Remodelling a minibinder against an L,D-transpeptidase domain

The surface this binder covered combined a few strands near the target's N-terminus, a loop rich in charged residues, and a helix presenting a phenylalanine beside an aspartate. The target was an L,D-TPase catalytic domain-containing protein from a Rhodospirillaceae bacterium.

Target sequence: MEIIVTQAHKRRAVLSFGKMEAPCSIGKGGITKNKAEGDLCTPAGTWALKRVFYRGDRIKEPETGLQTFSISKNMGWSDDPNDKKSYNTLIKKPHSYSHEDLWRSDNIYDIIVELGYNDNPPIIGKGSAIFMHLARDNFEPTAGCVALKSFDLISLLSLVKRGDLLNIIK

Starting binder, 73 residues: QESLKFLLRIQYQYNKAKRIEKIVEEAEKKKTPSSVSFTYNGITYDLSDPKFIKEYKKQIKDYLAFYEEILEQ

Co-folded model of the target and the binder:
Amino acid sequence: MEIIVTQAHKRRAVLSFGKMEAPCSIGKGGITKNKAEGDLCTPAGTWALKRVFYRGDRIKEPETGLQTFSISKNMGWSDDPNDKKSYNTLIKKPHSYSHEDLWRSDNIYDIIVELGYNDNPPIIGKGSAIFMHLARDNFEPTAGCVALKSFDLISLLSLVKRGDLLNIIK
Amino acid sequence: QESLKFLLRIQYQYNKAKRIEKIVEEAEKKKTPSSVSFTYNGITYDLSDPKFIKEYKKQIKDYLAFYEEILEQ
Repeated sequence: MEIIVTQAHKRRAVLSFGKMEAPCSIGKGGITKNKAEGDLCTPAGTWALKRVFYRGDRIKEPETGLQTFSISKNMGWSDDPNDKKSYNTLIKKPHSYSHEDLWRSDNIYDIIVELGYNDNPPIIGKGSAIFMHLARDNFEPTAGCVALKSFDLISLLSLVKRGDLLNIIK
Repeated sequence: QESLKFLLRIQYQYNKAKRIEKIVEEAEKKKTPSSVSFTYNGITYDLSDPKFIKEYKKQIKDYLAFYEEILEQ
């Protein structure tokens, strides 16, 4: 089955999966078919749902058909176009290239769903670190991710199985 | 026609969020722990710990604001 994301109003969208519907936020740059690193856009297309990462020190393991991993303080995600070896992949710190930290002080990465955008193999500069994660207050726009409140992200994960896809429609 | 179907679905979601808001507000007013809970998309949320009530109210506020903005058009 496919999770469908469509823009509703400004940088707010609606997600559906079977009977479930949920509000979500998307990238400040909107939805694009031609994403580049740093453009703040959410990539249109159909993407795999891969690994789930979660703050095991803050929440219990999400119930899901996807493989789950507890986040460690040394986990990062390479977003550096100069990082030819690890661009747009999970890395262990210390890492000599620019990267996101998955262990954050805020709560937006308490649950992360890895998406199969630009991953087989990653193409340098076409964008990195595009996840589903928890929304900020007032569904504030993201830098390109799809963000849901915990009520809906937890529910969504409980329904997804390996092989289900995320379809982001421009 | 499809716009009307979309707005009806948003209205349904808004009404659901309003009902949950009432349940959470009633739980907040109680002085002693209770077995009050609500279910949202198949997940049951226990309202006995006031720490979590504050978080739930914050999320519900954002849902209501989201739906109201769409419905005011």

The binder laid its second helix across target P23, F139, K149 and F151, while a hairpin met the target helix at F151, D152 and S155. All structures and changes in binding described here were computed predictions, and none was measured at the bench. Each round edited the current lead, initially the starting design.

Round 1 put D62E and Y63I into the binder, likely making it poorer than the current lead. E62 kept the salt bridge to target K149 but stopped packing against N138 and F139. I63 still met target P23, F139 and K149, but lost the tyrosine's contact with F151 and hydrogen bond to D152. Either loss could have mattered, and both edits were dropped.

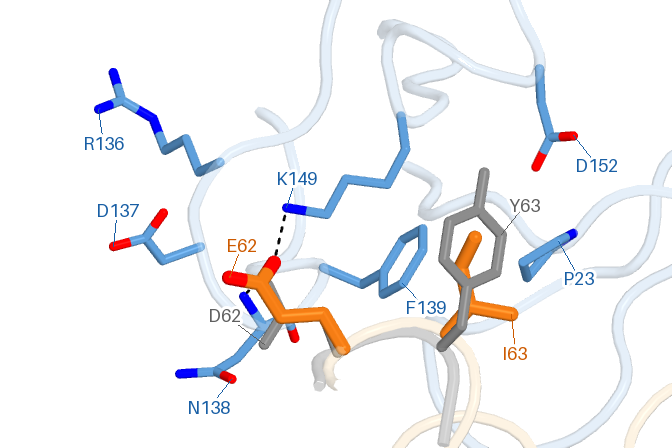
Binder edits D62E and Y63I, with old side chains in gray and new ones in orange, beside target residues in blue, including P23, F139, K149 and D152. In every panel, a dashed line is a polar contact in that particular model; the description keeps to bonds found in a majority of the models.

In round 2, D62P with Y63F appeared severely detrimental to predicted binding. The complex could not be modelled reliably, but proline plausibly disrupted the binder's second helix, and phenylalanine lacked the hydroxyl that had bonded to target D152. Neither was kept.

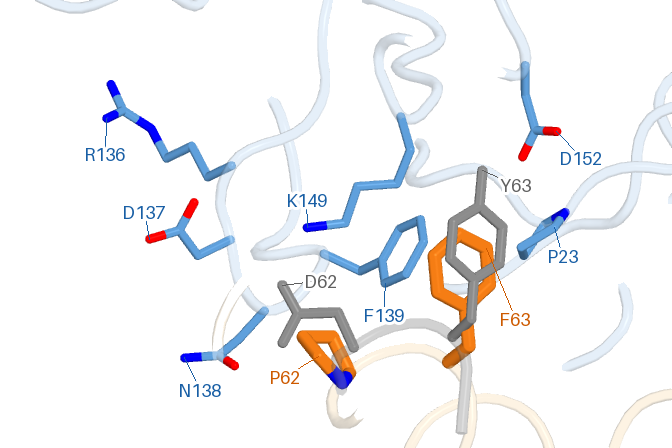
D62P and Y63F near target N138, F139, K149 and D152.

With Y45Q and K58H in round 3, the interaction was expected to weaken, so the lead stood. Q45 still touched target F151, though an amide probably covered that ring less well than tyrosine had. H58 replaced the salt bridge to target D137 with a hydrogen bond and packing.

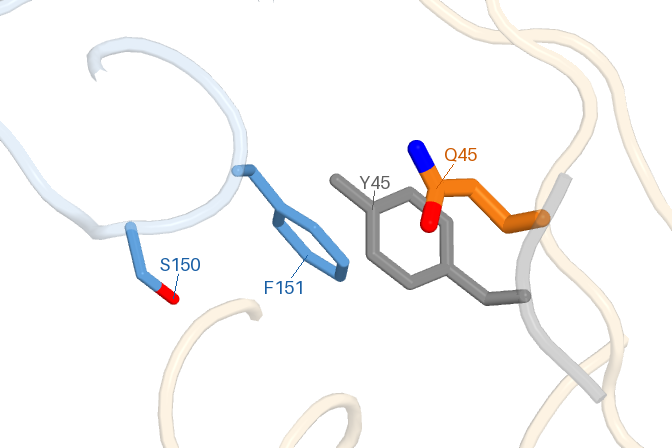
Y45Q beside target S150 and F151.

For round 4's variant, Y56F, Y67I and E69K, predicted affinity fell sharply, and it was discarded. No dependable placement emerged. Binder Y56 and Y67 had rested on target F151 and P23, respectively, and E69 had paired with target K10 and R12. A lysine facing those positive charges was a natural suspect, though it was not tested alone.

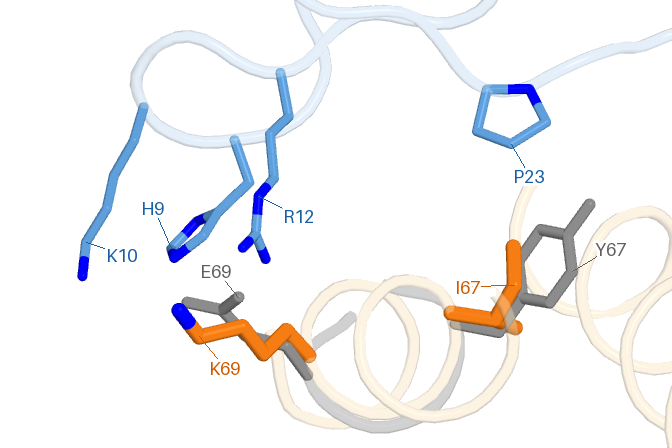
E69K and Y67I, laid onto the earlier design's pose, with target H9, K10, R12 and P23.

Round 5's N41K and F52L were predicted to make the binder stick more tightly, and both entered the current lead. In the hairpin loop, N41 had hydrogen-bonded to target D152 and S155. The longer, positive lysine formed a salt bridge with D152, lay against M20 and bonded to the backbone of E21. Position 52 made no consistent contact before or after, so the contacts pointed to the lysine without excluding a role for leucine.

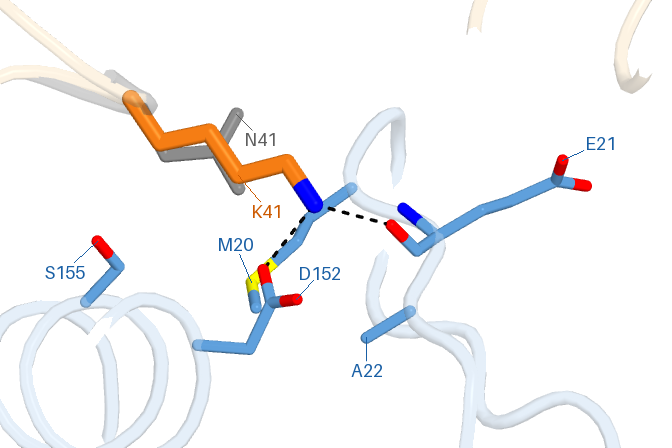
N41K among target M20, E21, D152 and S155.

Round 6 combined Y56M, Q59E and D62E, likely giving a far poorer binder than the current lead. Q59 had hydrogen-bonded to the target backbone at S150 and F151, whereas E59 only grazed K149. Binder positions 38, 40 and 56 all came away from F151, although E62 held its salt bridge to K149. This retreat from the target helix probably explained the result, and the edits were set aside.

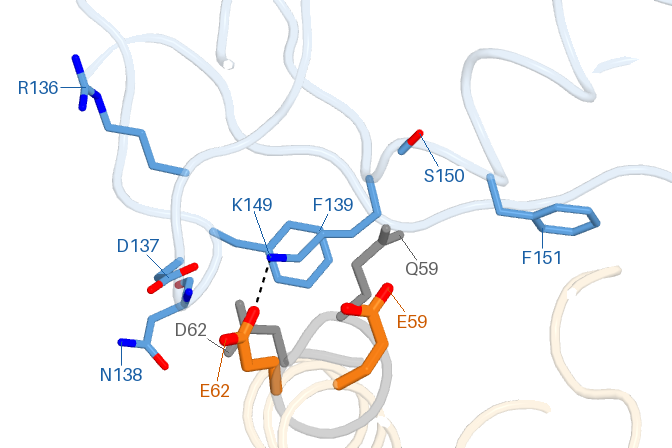
D62E and Q59E with target D137, N138, K149, S150 and F151.

In round 7, Y63T, F66D and Q73F appeared very harmful to modelled binding and were rejected. Without a trustworthy structure, the cause could only be inferred. Threonine shrank a central side chain, aspartate put charge where F66 had covered target P23 and F139, and phenylalanine could not reproduce glutamine's side-chain hydrogen bonding at target H9.

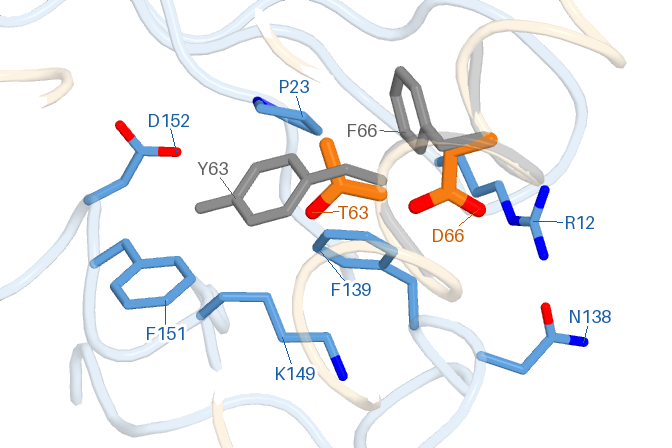
F66D and Y63T, laid onto the earlier design's pose, with target R12, P23, F139 and F151.

When round 8 applied Q1M, Y56M and Y63I, binding was expected to strengthen, and this became the current lead. Position 1 made no lasting contact, and M56 lay on target F151 as the tyrosine had. I63 again gave up F151 and D152 while keeping P23, F139 and K149. Elsewhere, binder F6 gained target A8, Y40 gained a backbone hydrogen bond with S155, and K41 packed against D152. Perhaps K41, absent in round 1, had made Y63's bond to D152 dispensable, but no single edit could be credited.

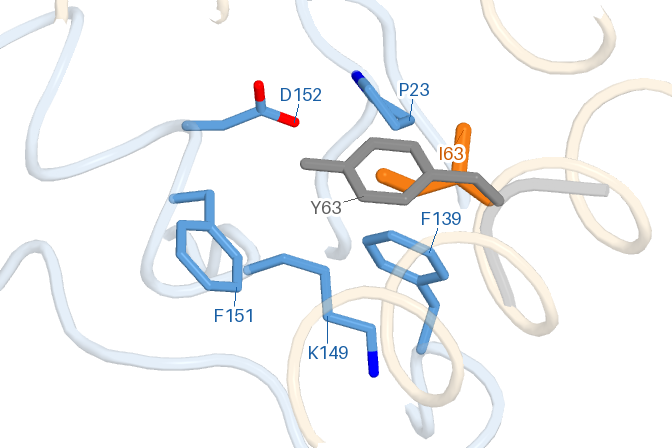
Y63I with target P23, F139, K149, F151 and D152.

For the Y40Q and A65F variant of round 9, computed affinity fell, leaving the lead unchanged. Y40 had packed against target F151 and D152 and bonded to D152 and S155, but Q40 merely brushed the latter two. Neighbouring K41 also lost its hold on D152 and E21. Position 65 only skimmed target R12 in either form, suggesting that the damage lay in the hairpin.

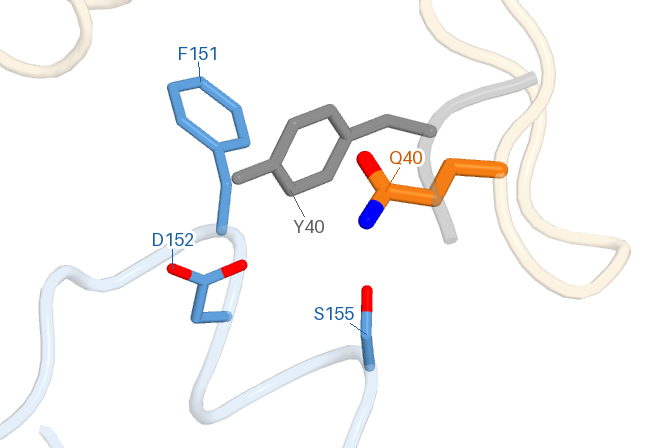
Y40Q beside target F151, D152 and S155.

Round 10's Q59E and D62E were predicted to leave the binder sticking much as before, and were not adopted. This time E59 kept the hydrogen bonds to target S150 and F151, while E62 kept the K149 salt bridge but left F139. All of round 6's edits were now present, so their effect seemed to depend on the surrounding sequence.

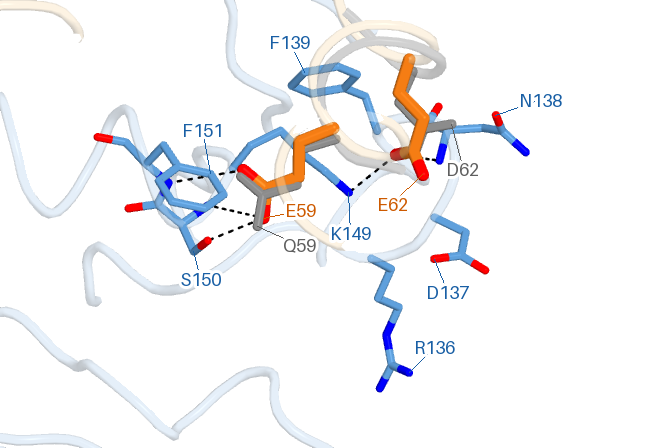
D62E and Q59E near target D137, F139, K149, S150 and F151.

Round 11 introduced Y45R, K58R and F66M, likely yielding a poorer binder, and the current lead stayed. R45 remained on target F151, and M66 retained the phenylalanine's partners while adding C24. However, R58 lost the salt bridge to target D137, and binder E69 lost its bridge to K10. The missing charge pairs or the missing aromatic rings could have been responsible.

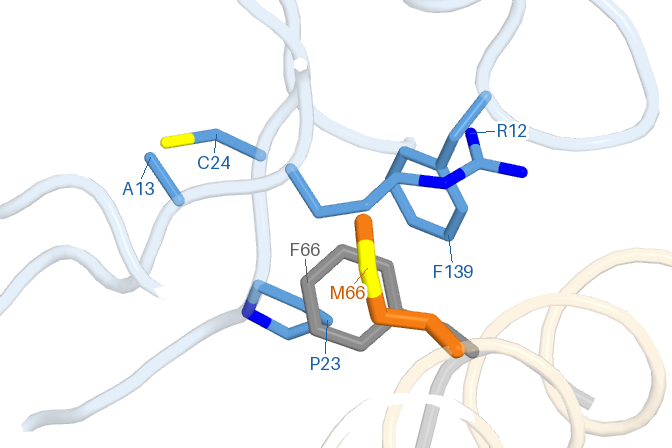
F66M among target R12, P23, C24 and F139.

In round 12, F6L with D62E appeared inconsequential for predicted binding and was not carried forward. On the first helix, leucine covered target A8 and V14 just as phenylalanine had. E62 preserved the K149 salt bridge and the bond to the N138 backbone, suggesting that either acid could serve in this lead.

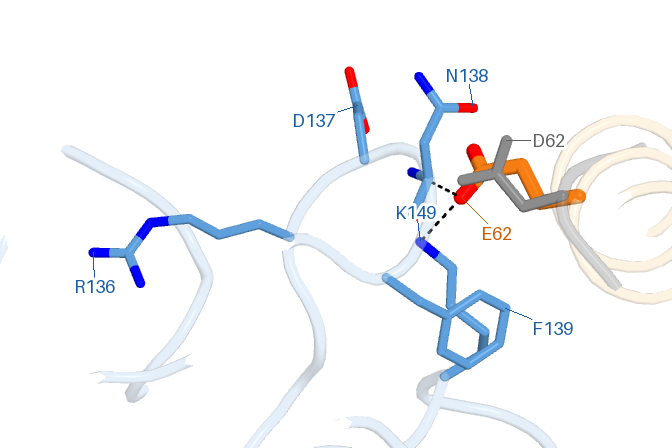
D62E beside target D137, N138, F139 and K149.

With K16L and E55K in round 13, binding was expected to persist about unchanged, and the lead was retained. Position 16 had no stable contact either way. Residue 55 leaned on target F151 whichever charge it bore, probably through the hydrocarbon part of its side chain.

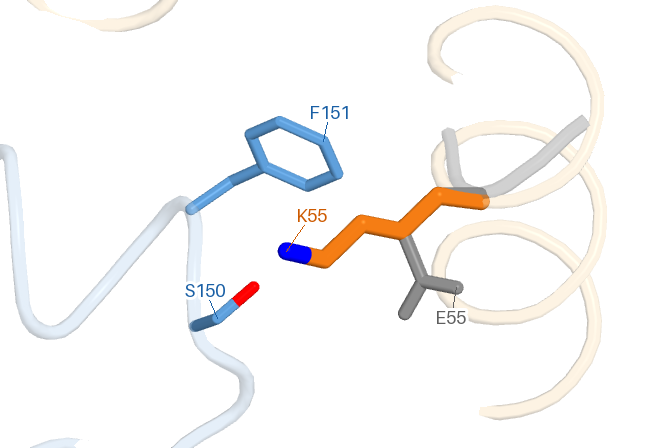
E55K next to target S150 and F151.

For round 14's Q59E and Q73S variant, predicted affinity stayed roughly level, and neither edit was kept. Glutamate again reproduced glutamine's hydrogen bonds to target S150 and F151, and at the binder's C-terminus serine still touched target H9.

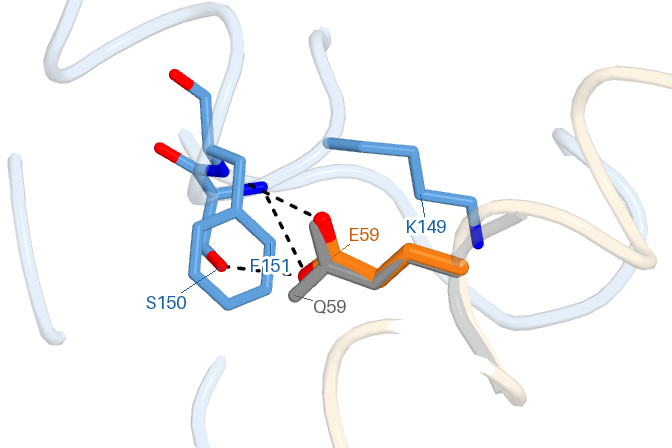
Q59E with target K149, S150 and F151.

Round 15's Y40V, Y45F and Q59F were predicted to make the binder stick far less tightly, and were dropped. Each new side chain touched target F151, but V40 lost the hydrogen bonds to D152 and S155, and F59 those to S150 and F151. Binder L52 and E55, which lay on F151 in the current lead, also came away. Hydrophobic contact apparently could not replace the polar anchors.

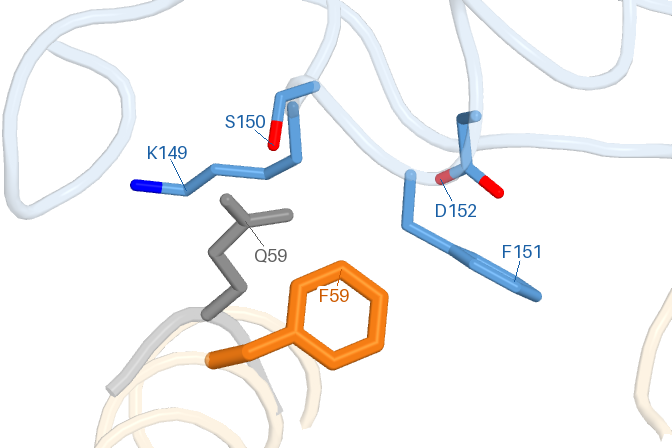
Q59F near target K149, S150, F151 and D152.

The best design was therefore that of round 8, carrying Q1M, N41K, F52L, Y56M and Y63I. It was predicted to bind far better than the start, with a confidently modelled interface.

Final binder: MESLKFLLRIQYQYNKAKRIEKIVEEAEKKKTPSSVSFTYKGITYDLSDPKLIKEMKKQIKDILAFYEEILEQ

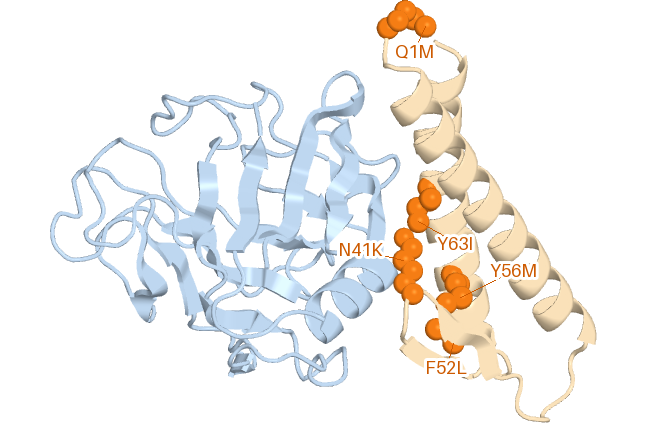
The final complex, with the target in pale blue, the binder in pale orange and the side chains that differ from the start as orange spheres.

Although edits always came in groups, the predictions favored surrounding target F151 with packing side chains, here binder Y40, Y45, L52 and M56, while satisfying the polar groups beside it. That meant tyrosine at 40 and lysine at 41 for target D152 and S155, and glutamine at 59 for the S150 and F151 backbone. Target P23 and F139 suited hydrophobic residues at binder 63, 66 and 67. Around them, the favored charges were complementary: an acid at 62 for target K149, lysine at 58 for D137, and glutamate at 69 for K10 and R12. The final design tolerated glutamate at 59 and 62, as well as the edits tried at 6, 16, 55 and 73. The predictions went against variants that put proline in the second helix, charge at 66 or lysine at 69, removed the ring at 45, or stripped the hydrogen bonds from 40 and 59.